# Editing a nanobody against an ArsR-type helix-turn-helix protein

The target is a bacterial protein containing an ArsR-type helix-turn-helix domain. The binder, a 118-residue nanobody, sits on a surface of helices, strands and loops that mixes acidic and hydrophobic side chains. All structures and binding effects here are computed, and none has been measured.

Target sequence: MPELDPIIHAPNRLRICAMLATSAELDFRLLKAQLDVSDSVLSKQLKALEDANYIEAKKRSYNGRPRTWVSLTDLGQLAFNNHVAALKSIINND

Starting nanobody: QVQLQESGGGLVQAGGSLRLSCAASGTDLSKKTVGWYRQAPGKEREFVATILTSGGAVYADSVKGRFTISRDNAKNTVYLQMNSLKPEDTAVYYCAVYKRGKRDPDYWGQGTQVTVSS

Backbone model:
Amino acid sequence: MPELDPIIHAPNRLRICAMLATSAELDFRLLKAQLDVSDSVLSKQLKALEDANYIEAKKRSYNGRPRTWVSLTDLGQLAFNNHVAALKSIINND
Amino acid sequence: QVQLQESGGGLVQAGGSLRLSCAASGTDLSKKTVGWYRQAPGKEREFVATILTSGGAVYADSVKGRFTISRDNAKNTVYLQMNSLKPEDTAVYYCAVYKRGKRDPDYWGQGTQVTVSS
């Protein structure tokens, strides 16, 4: 039985991974707006994902302003897919 | 300077087991994501397994249930226990270490040959 991923299985980190799985790349401001959290809360969630190599964050200039862009790594995508399978297994086994 | 040394490879019959080791110097493996990759002749290097700093593991579908990655922090060593080996597991196995927040591993060992005979 696949096990839940404790890094992904947190409310905000699950939402971050789900958003990134459907989009190639999202900027920090969009993630913050969708999650409705402070900068510090979002930064903490992204740090946990970065520490696991599940995401990559790159700074790029946009209209003369620095922006942080976030994407899933191949490892992150695989871990998210496994986590979703584990959730489905738990739900279906009941 | 980061140095990774794999060991434990060899020739084994199908259905057999091997345990690979990756000993590190110049980096603390307890603070890094560590992975195993493999490359068969004429094929691209492919992902096998990773172990996260949290102790969680991620496996390729082809090895789930047969391979187990683990870490011994006191020895600064990561292991790959390979059970129920198949001829298609024949490859050079590489230990790899990620830097924080990187998409791909930054450091690689020299590799250890695993050959599974039918």

Residues are numbered sequentially along each chain, without an antibody numbering scheme. Edits are always in the binder, and each mutant is compared with the parent sequence, the best design so far.

## L52W/R103M

Binder L52, in CDR2, rests against target A52 and Y54. R103, in CDR3, forms a salt bridge with target E56, hydrogen-bonds to S71 and the L72 backbone, and lies against T73. What do tryptophan and methionine do here?

Computed binding drops sharply, and no reliable complex emerges. Added bulk at 52 or lost polar bonds at 103 could be responsible.

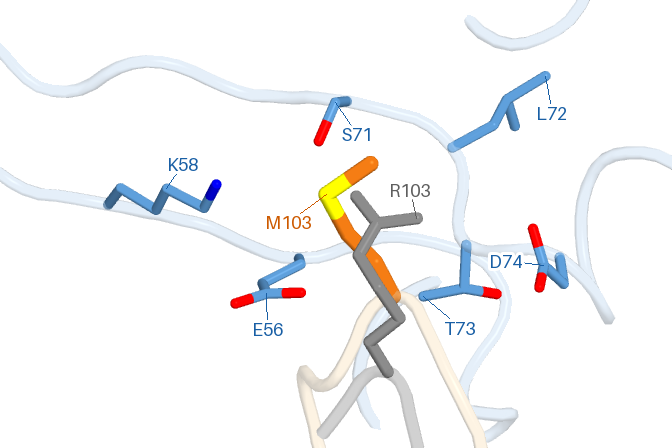
R103M near target E56, S71, L72 and T73, with the old side chain gray, the new one orange and target residues blue. Here and below, any dashes link polar atoms that lie close in one sampled model; the discussion ignores those that don't recur across predictions.

## T50I/Y59F

In CDR2, T50 touches target L75, while Y59 grazes target L78 and N82. How does removing both hydroxyls play out?

Predicted binding is greatly reduced, leaving the nanobody's placement uncertain. Isoleucine may crowd L75, but the edits cannot be separated.

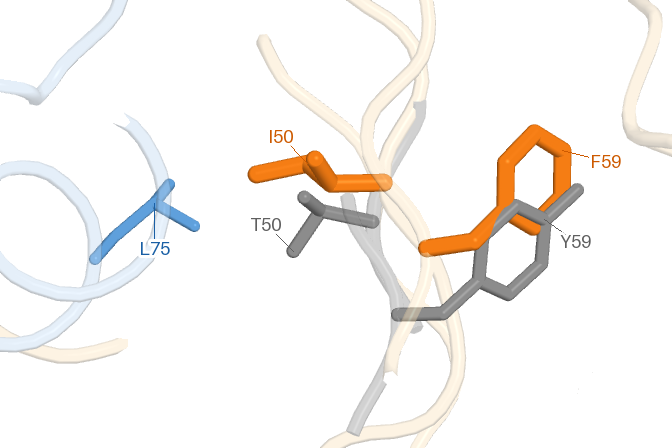
T50I/Y59F with target L75.

## R103L

What if leucine alone replaces the arginine that bonds to target E56, S71 and L72?

The edit is predicted to be very harmful, with no dependable binding mode. Leucine has neither charge nor side-chain hydrogen-bond donors, so it probably leaves this polar site unsatisfied.

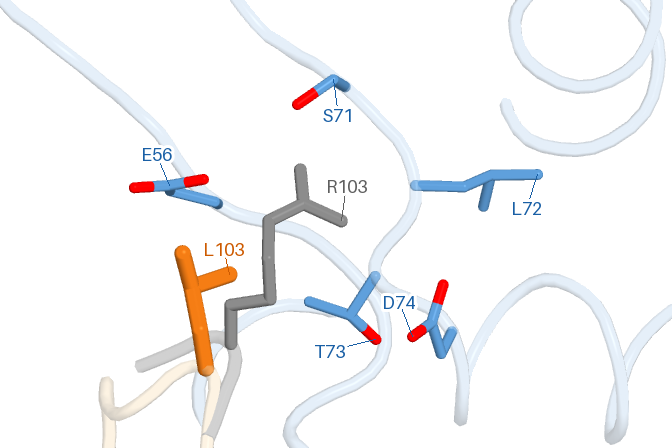
R103L beside target E56, S71, L72 and T73.

## V58A/K102N

V58, in CDR2, contacts target L75 and L78, and the backbone of CDR3's K102 hydrogen-bonds to target N53. What follows when both side chains shorten?

Computed binding goes down. A58 only brushes target N82, and N102 only brushes N53. Binder F47 loses L75 and binder K64 loses its bond to N82, while binder T33 gains L75 and S54 gains target P6 and I7. The nanobody seems to shift, perhaps because alanine underfills the hydrophobic patch.

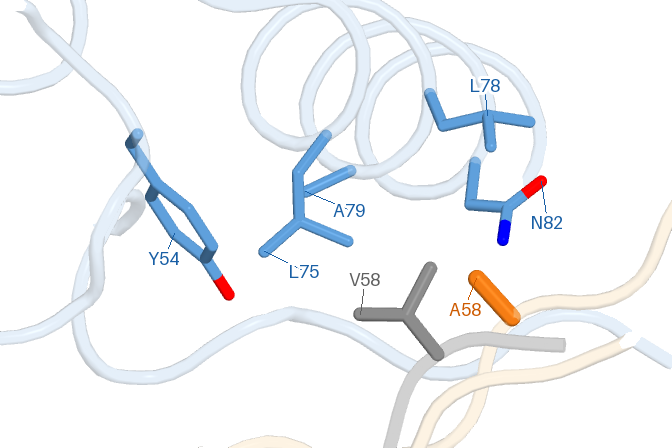
V58A with target L75, L78, A79 and N82.

## S54T/G101T

CDR2's S54 lightly touches target I7, and CDR3's G101 makes a backbone-to-backbone hydrogen bond with target E50. How does threonine fare at both?

Predicted binding is severely reduced, and the complex cannot be modelled with confidence. A branched side chain may obstruct the close backbone approach at 101, though S54T could contribute.

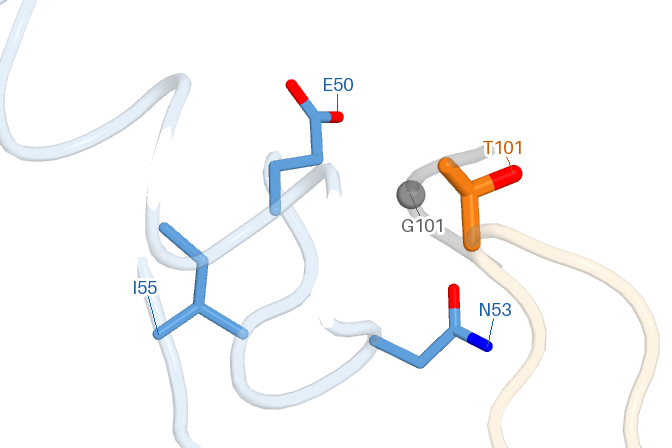
G101T near target E50, N53 and I55.

## Y98H/R100Y

In CDR3, Y98 leans on target N53. R100 forms salt bridges with target E50 and D51, although it also lies near the positive K47. What do these replacements bring?

Computed binding falls steeply, with no trustworthy arrangement. Tyrosine cannot replace the salt bridges, a plausible cause, but Y98H may also matter.

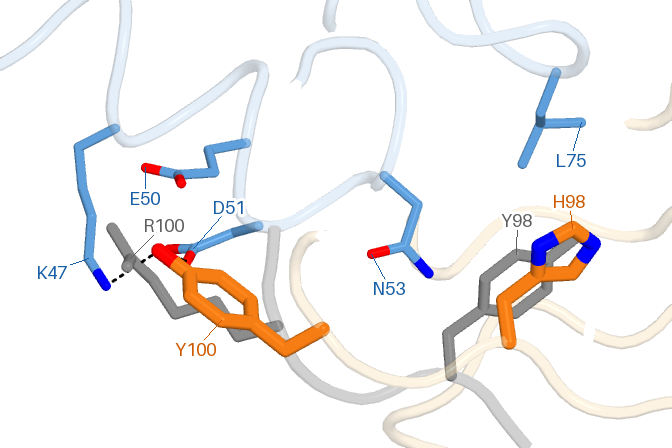
Y98H/R100Y with target K47, E50, D51 and N53.

## T33I/G101N

T33, in CDR1, hydrogen-bonds to target N53, and G101 bonds to the E50 backbone. What happens with isoleucine and asparagine?

The pair is predicted to be highly harmful, yielding no convincing complex. Isoleucine's side chain cannot hydrogen-bond, and asparagine may crowd the glycine's position.

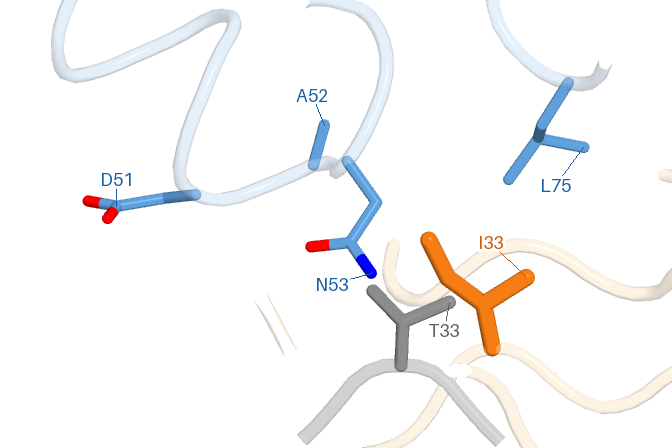
T33I near target D51, A52 and N53.

## G56F

G56, in CDR2, has no steady contact with the target. What does an aromatic ring change?

Predicted binding is improved, and this mutant becomes the parent sequence. F56 lies along target E3, L4, D5 and P6. The ring probably helps by burying surface on this N-terminal loop, which glycine cannot reach.

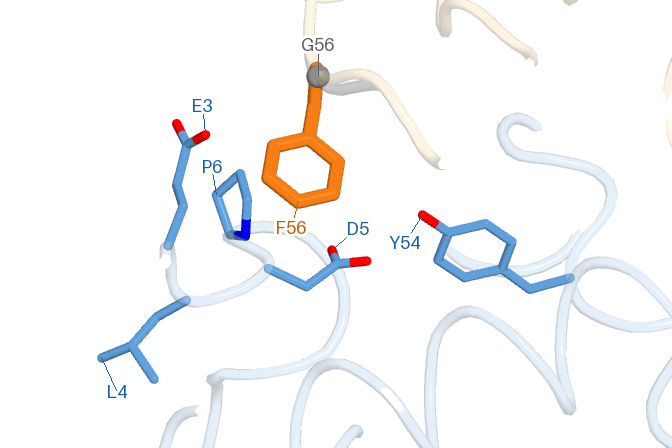
G56F beside target E3, L4, D5 and P6.

## T50L

Binder T50 touches target L75. How does leucine compare as a partner?

Computed binding goes down sharply. L50 still touches L75, but binder V58 no longer does. The larger side chain may displace its neighbor, so a hydrophobic match alone seems insufficient.

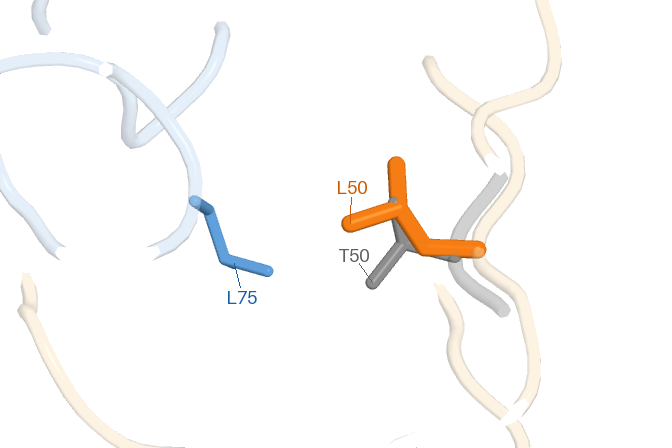
T50L with target L75.

## T50S/R103P

T50 meets target L75, and R103 bonds to target E56, S71 and L72. What comes of serine and proline?

Predicted binding is reduced. S50 scarcely reaches L75, P103 rests on E56 and T73 without the polar bonds, and binder D104 comes near the like-charged target D74. Each could cost something. The contacts do not explain why the loss is milder than with R103L.

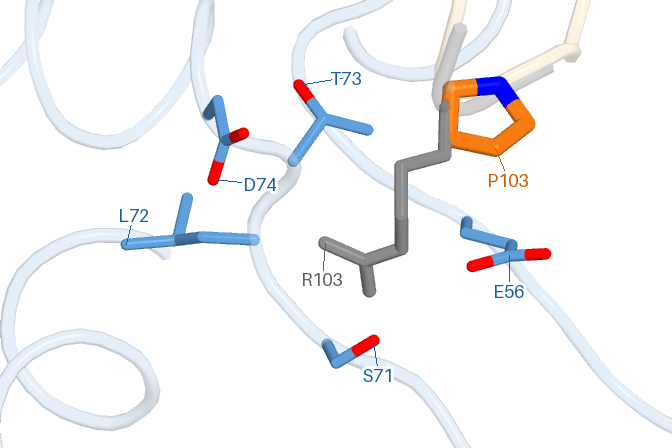
R103P near target E56, T73 and D74.

## L52F

Binder L52 sits against target A52 and Y54. What is the effect of phenylalanine?

The edit is predicted to be harmful. F52 keeps Y54 but trades A52 for L75. Binder Y98 also gains L75, while V58 loses it. The ring apparently fits less well than leucine and rearranges the nearby packing.

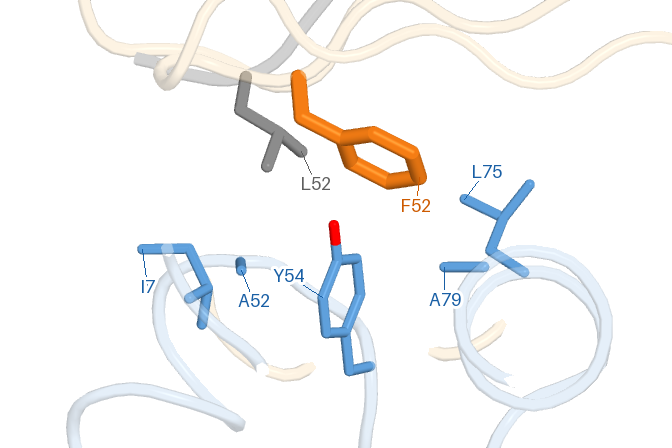
L52F with target A52, Y54 and L75.

## L52Y/F56E

L52 contacts target A52 and Y54, and F56 covers target E3 through P6. How do more polar residues perform?

Computed binding plunges, and no reliable placement is found. Glutamate would put negative charge near the acidic E3 and D5, while tyrosine again brings a ring to 52. Both are plausible causes.

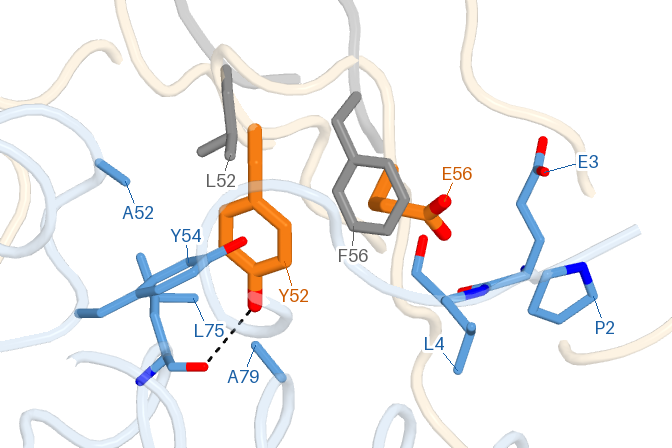
L52Y/F56E with target E3, L4, A52 and Y54.

## F56W/D104N

F56 lies along target E3 through P6, whereas D104, in CDR3, makes no lasting contact. What results from a larger ring and one less negative charge?

Computed binding goes up, and both edits enter the parent sequence. W56 keeps the loop contacts and adds a hydrogen bond to D5, presumably through its indole NH. N104 still has no steady partner, but removing a charge may suit this acidic surface, so the credit cannot be assigned.

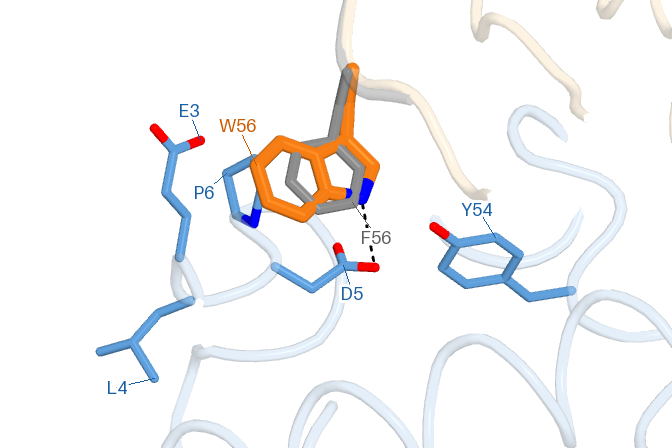
F56W beside target E3, L4, D5 and P6.

## W56Y

W56 covers target E3 through P6 and hydrogen-bonds to D5. How does tyrosine do in its place?

Predicted binding is reduced. Y56 touches E3, D5 and P6 but loses L4 and the hydrogen bond. Its hydroxyl apparently cannot stand in for the indole NH.

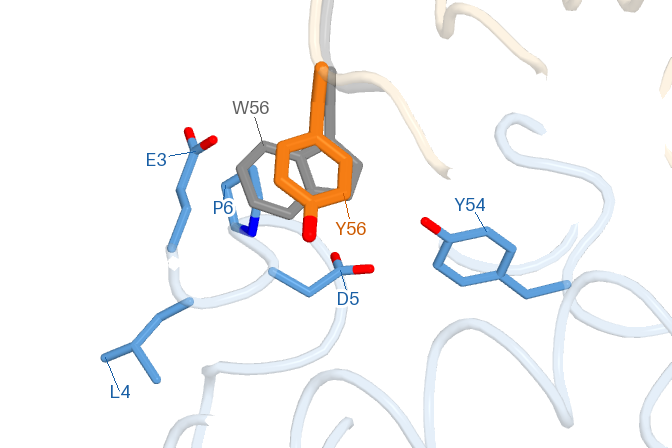
W56Y with target E3, L4, D5 and P6.

## W56Y/K99A

CDR3's K99 bonds to target N53 through its backbone. What happens when alanine there accompanies tyrosine in place of the loop-binding W56?

Computed binding goes down. A99 keeps the backbone bond, and Y56 now reaches L4 as well. The D5 hydrogen bond is missing in both tyrosine mutants, making it the likelier explanation. The separate effect of K99A is unclear.

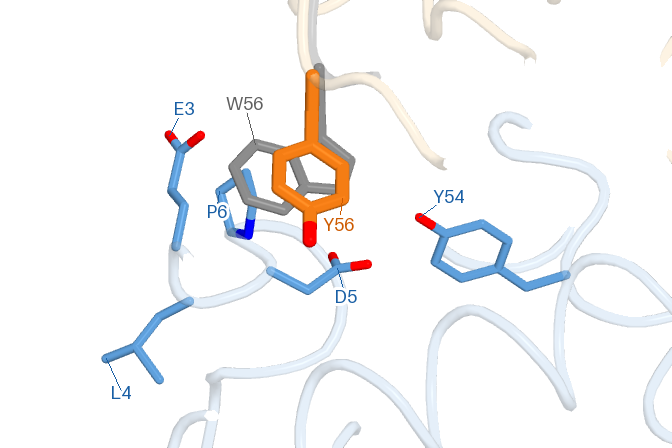
W56Y near target E3, L4, D5 and P6.

## G101A

G101 pairs its backbone with that of target E50. What difference does a methyl group make?

It is predicted to be harmful. A101 keeps the bond and adds packing against E50, and binder R100 is no longer close to target K47, so the contacts do not explain the loss. The loop may need glycine's conformational freedom, which would also fit the threonine and asparagine mutants.

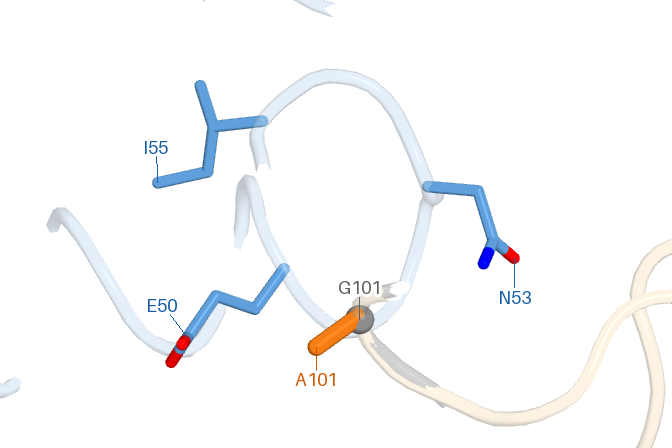
G101A with target E50, N53 and I55.

## V58A/Y98L

In the parent sequence, V58 contacts target L75, L78 and A79, and Y98 leans on target N53. How do smaller hydrophobic residues fare?

Predicted binding is greatly reduced, with no credible complex. Both mutants containing V58A lose ground, as do both that replace Y98. Lost packing is a reasonable inference, but neither position is tested alone.

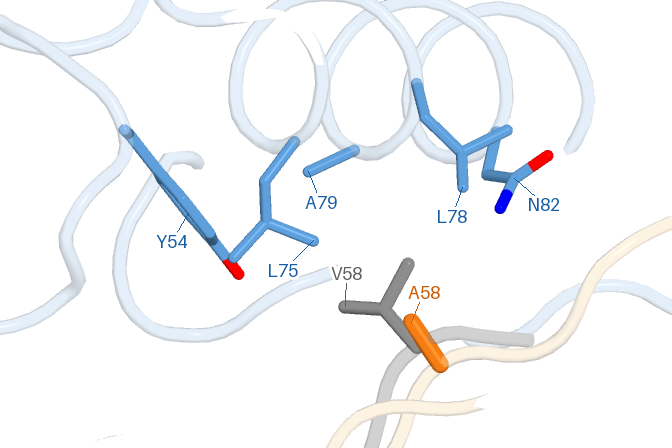
V58A beside target L75, L78 and A79.

## R103F

R103 holds target E56 by a salt bridge and a backbone hydrogen bond, bonds to S71 and L72, and touches T73. What does phenylalanine offer?

Computed binding goes far down. F103 rests against T73 and D74 with none of those polar bonds. Together with the leucine result, this suggests that nonpolar bulk cannot replace arginine's charge and donors.

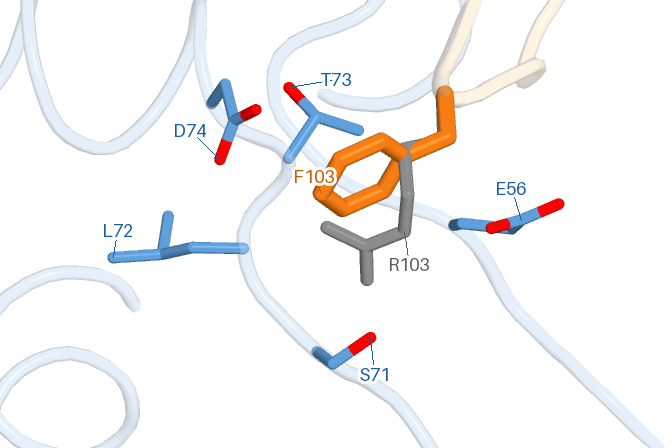
R103F with target E56, S71, T73 and D74.

## T33N/S54N

T33 hydrogen-bonds to target N53, while S54 now has no steady contact. What does asparagine do at both?

Predicted binding is improved, and both edits are kept. N33 retains the N53 bond and adds one to the backbone of target D51, while N54 just grazes target P6 and I7. The amide's extra bond is a likely reason, though neither edit is isolated.

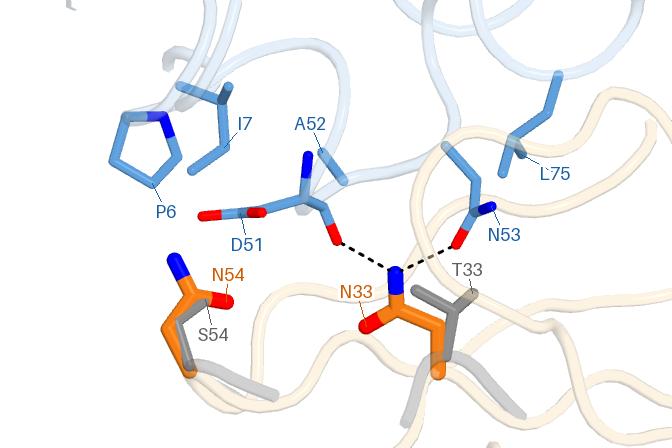
T33N/S54N near target P6, I7, D51 and N53.

## What this target wants from a binder

The best design carries T33N/S54N/G56W/D104N. Its modelled interface is confident, and its predicted binding is greatly improved over the start.

Final nanobody: QVQLQESGGGLVQAGGSLRLSCAASGTDLSKKNVGWYRQAPGKEREFVATILTNGWAVYADSVKGRFTISRDNAKNTVYLQMNSLKPEDTAVYYCAVYKRGKRNPDYWGQGTQVTVSS

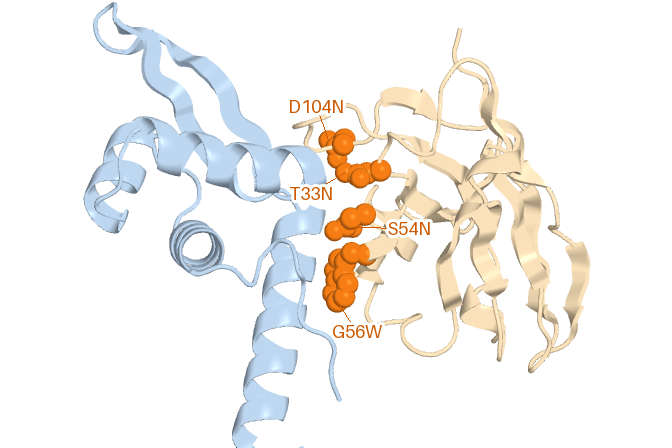
The whole final complex, with the target pale blue, the binder pale orange and side chains that differ from the start as orange spheres.

The predictions favor a polar CDR3. R103 is the best-supported requirement, bonding to target E56, S71 and L72. R100 pairs with target E50 and D51, and glycine is preferred at 101. Target N53 takes hydrogen bonds from the backbones of binder K99 and K102 and from N33, with Y98 alongside.

Around target A52, Y54, L75, L78 and A79, the predictions favor keeping the close fit of binder T50, L52 and V58. Framework F47 adds packing there and K64 bonds to target N82, though neither is tested. At 56, the target's N-terminal loop suits a large aromatic residue, preferably tryptophan with its bond to D5.

The predictions argue against nonpolar replacements at 103, any side chain at 101, and extra bulk at 50 or 52. On weaker evidence from paired edits, they also discourage shrinking V58, replacing Y98 or R100, and placing an acid at 56.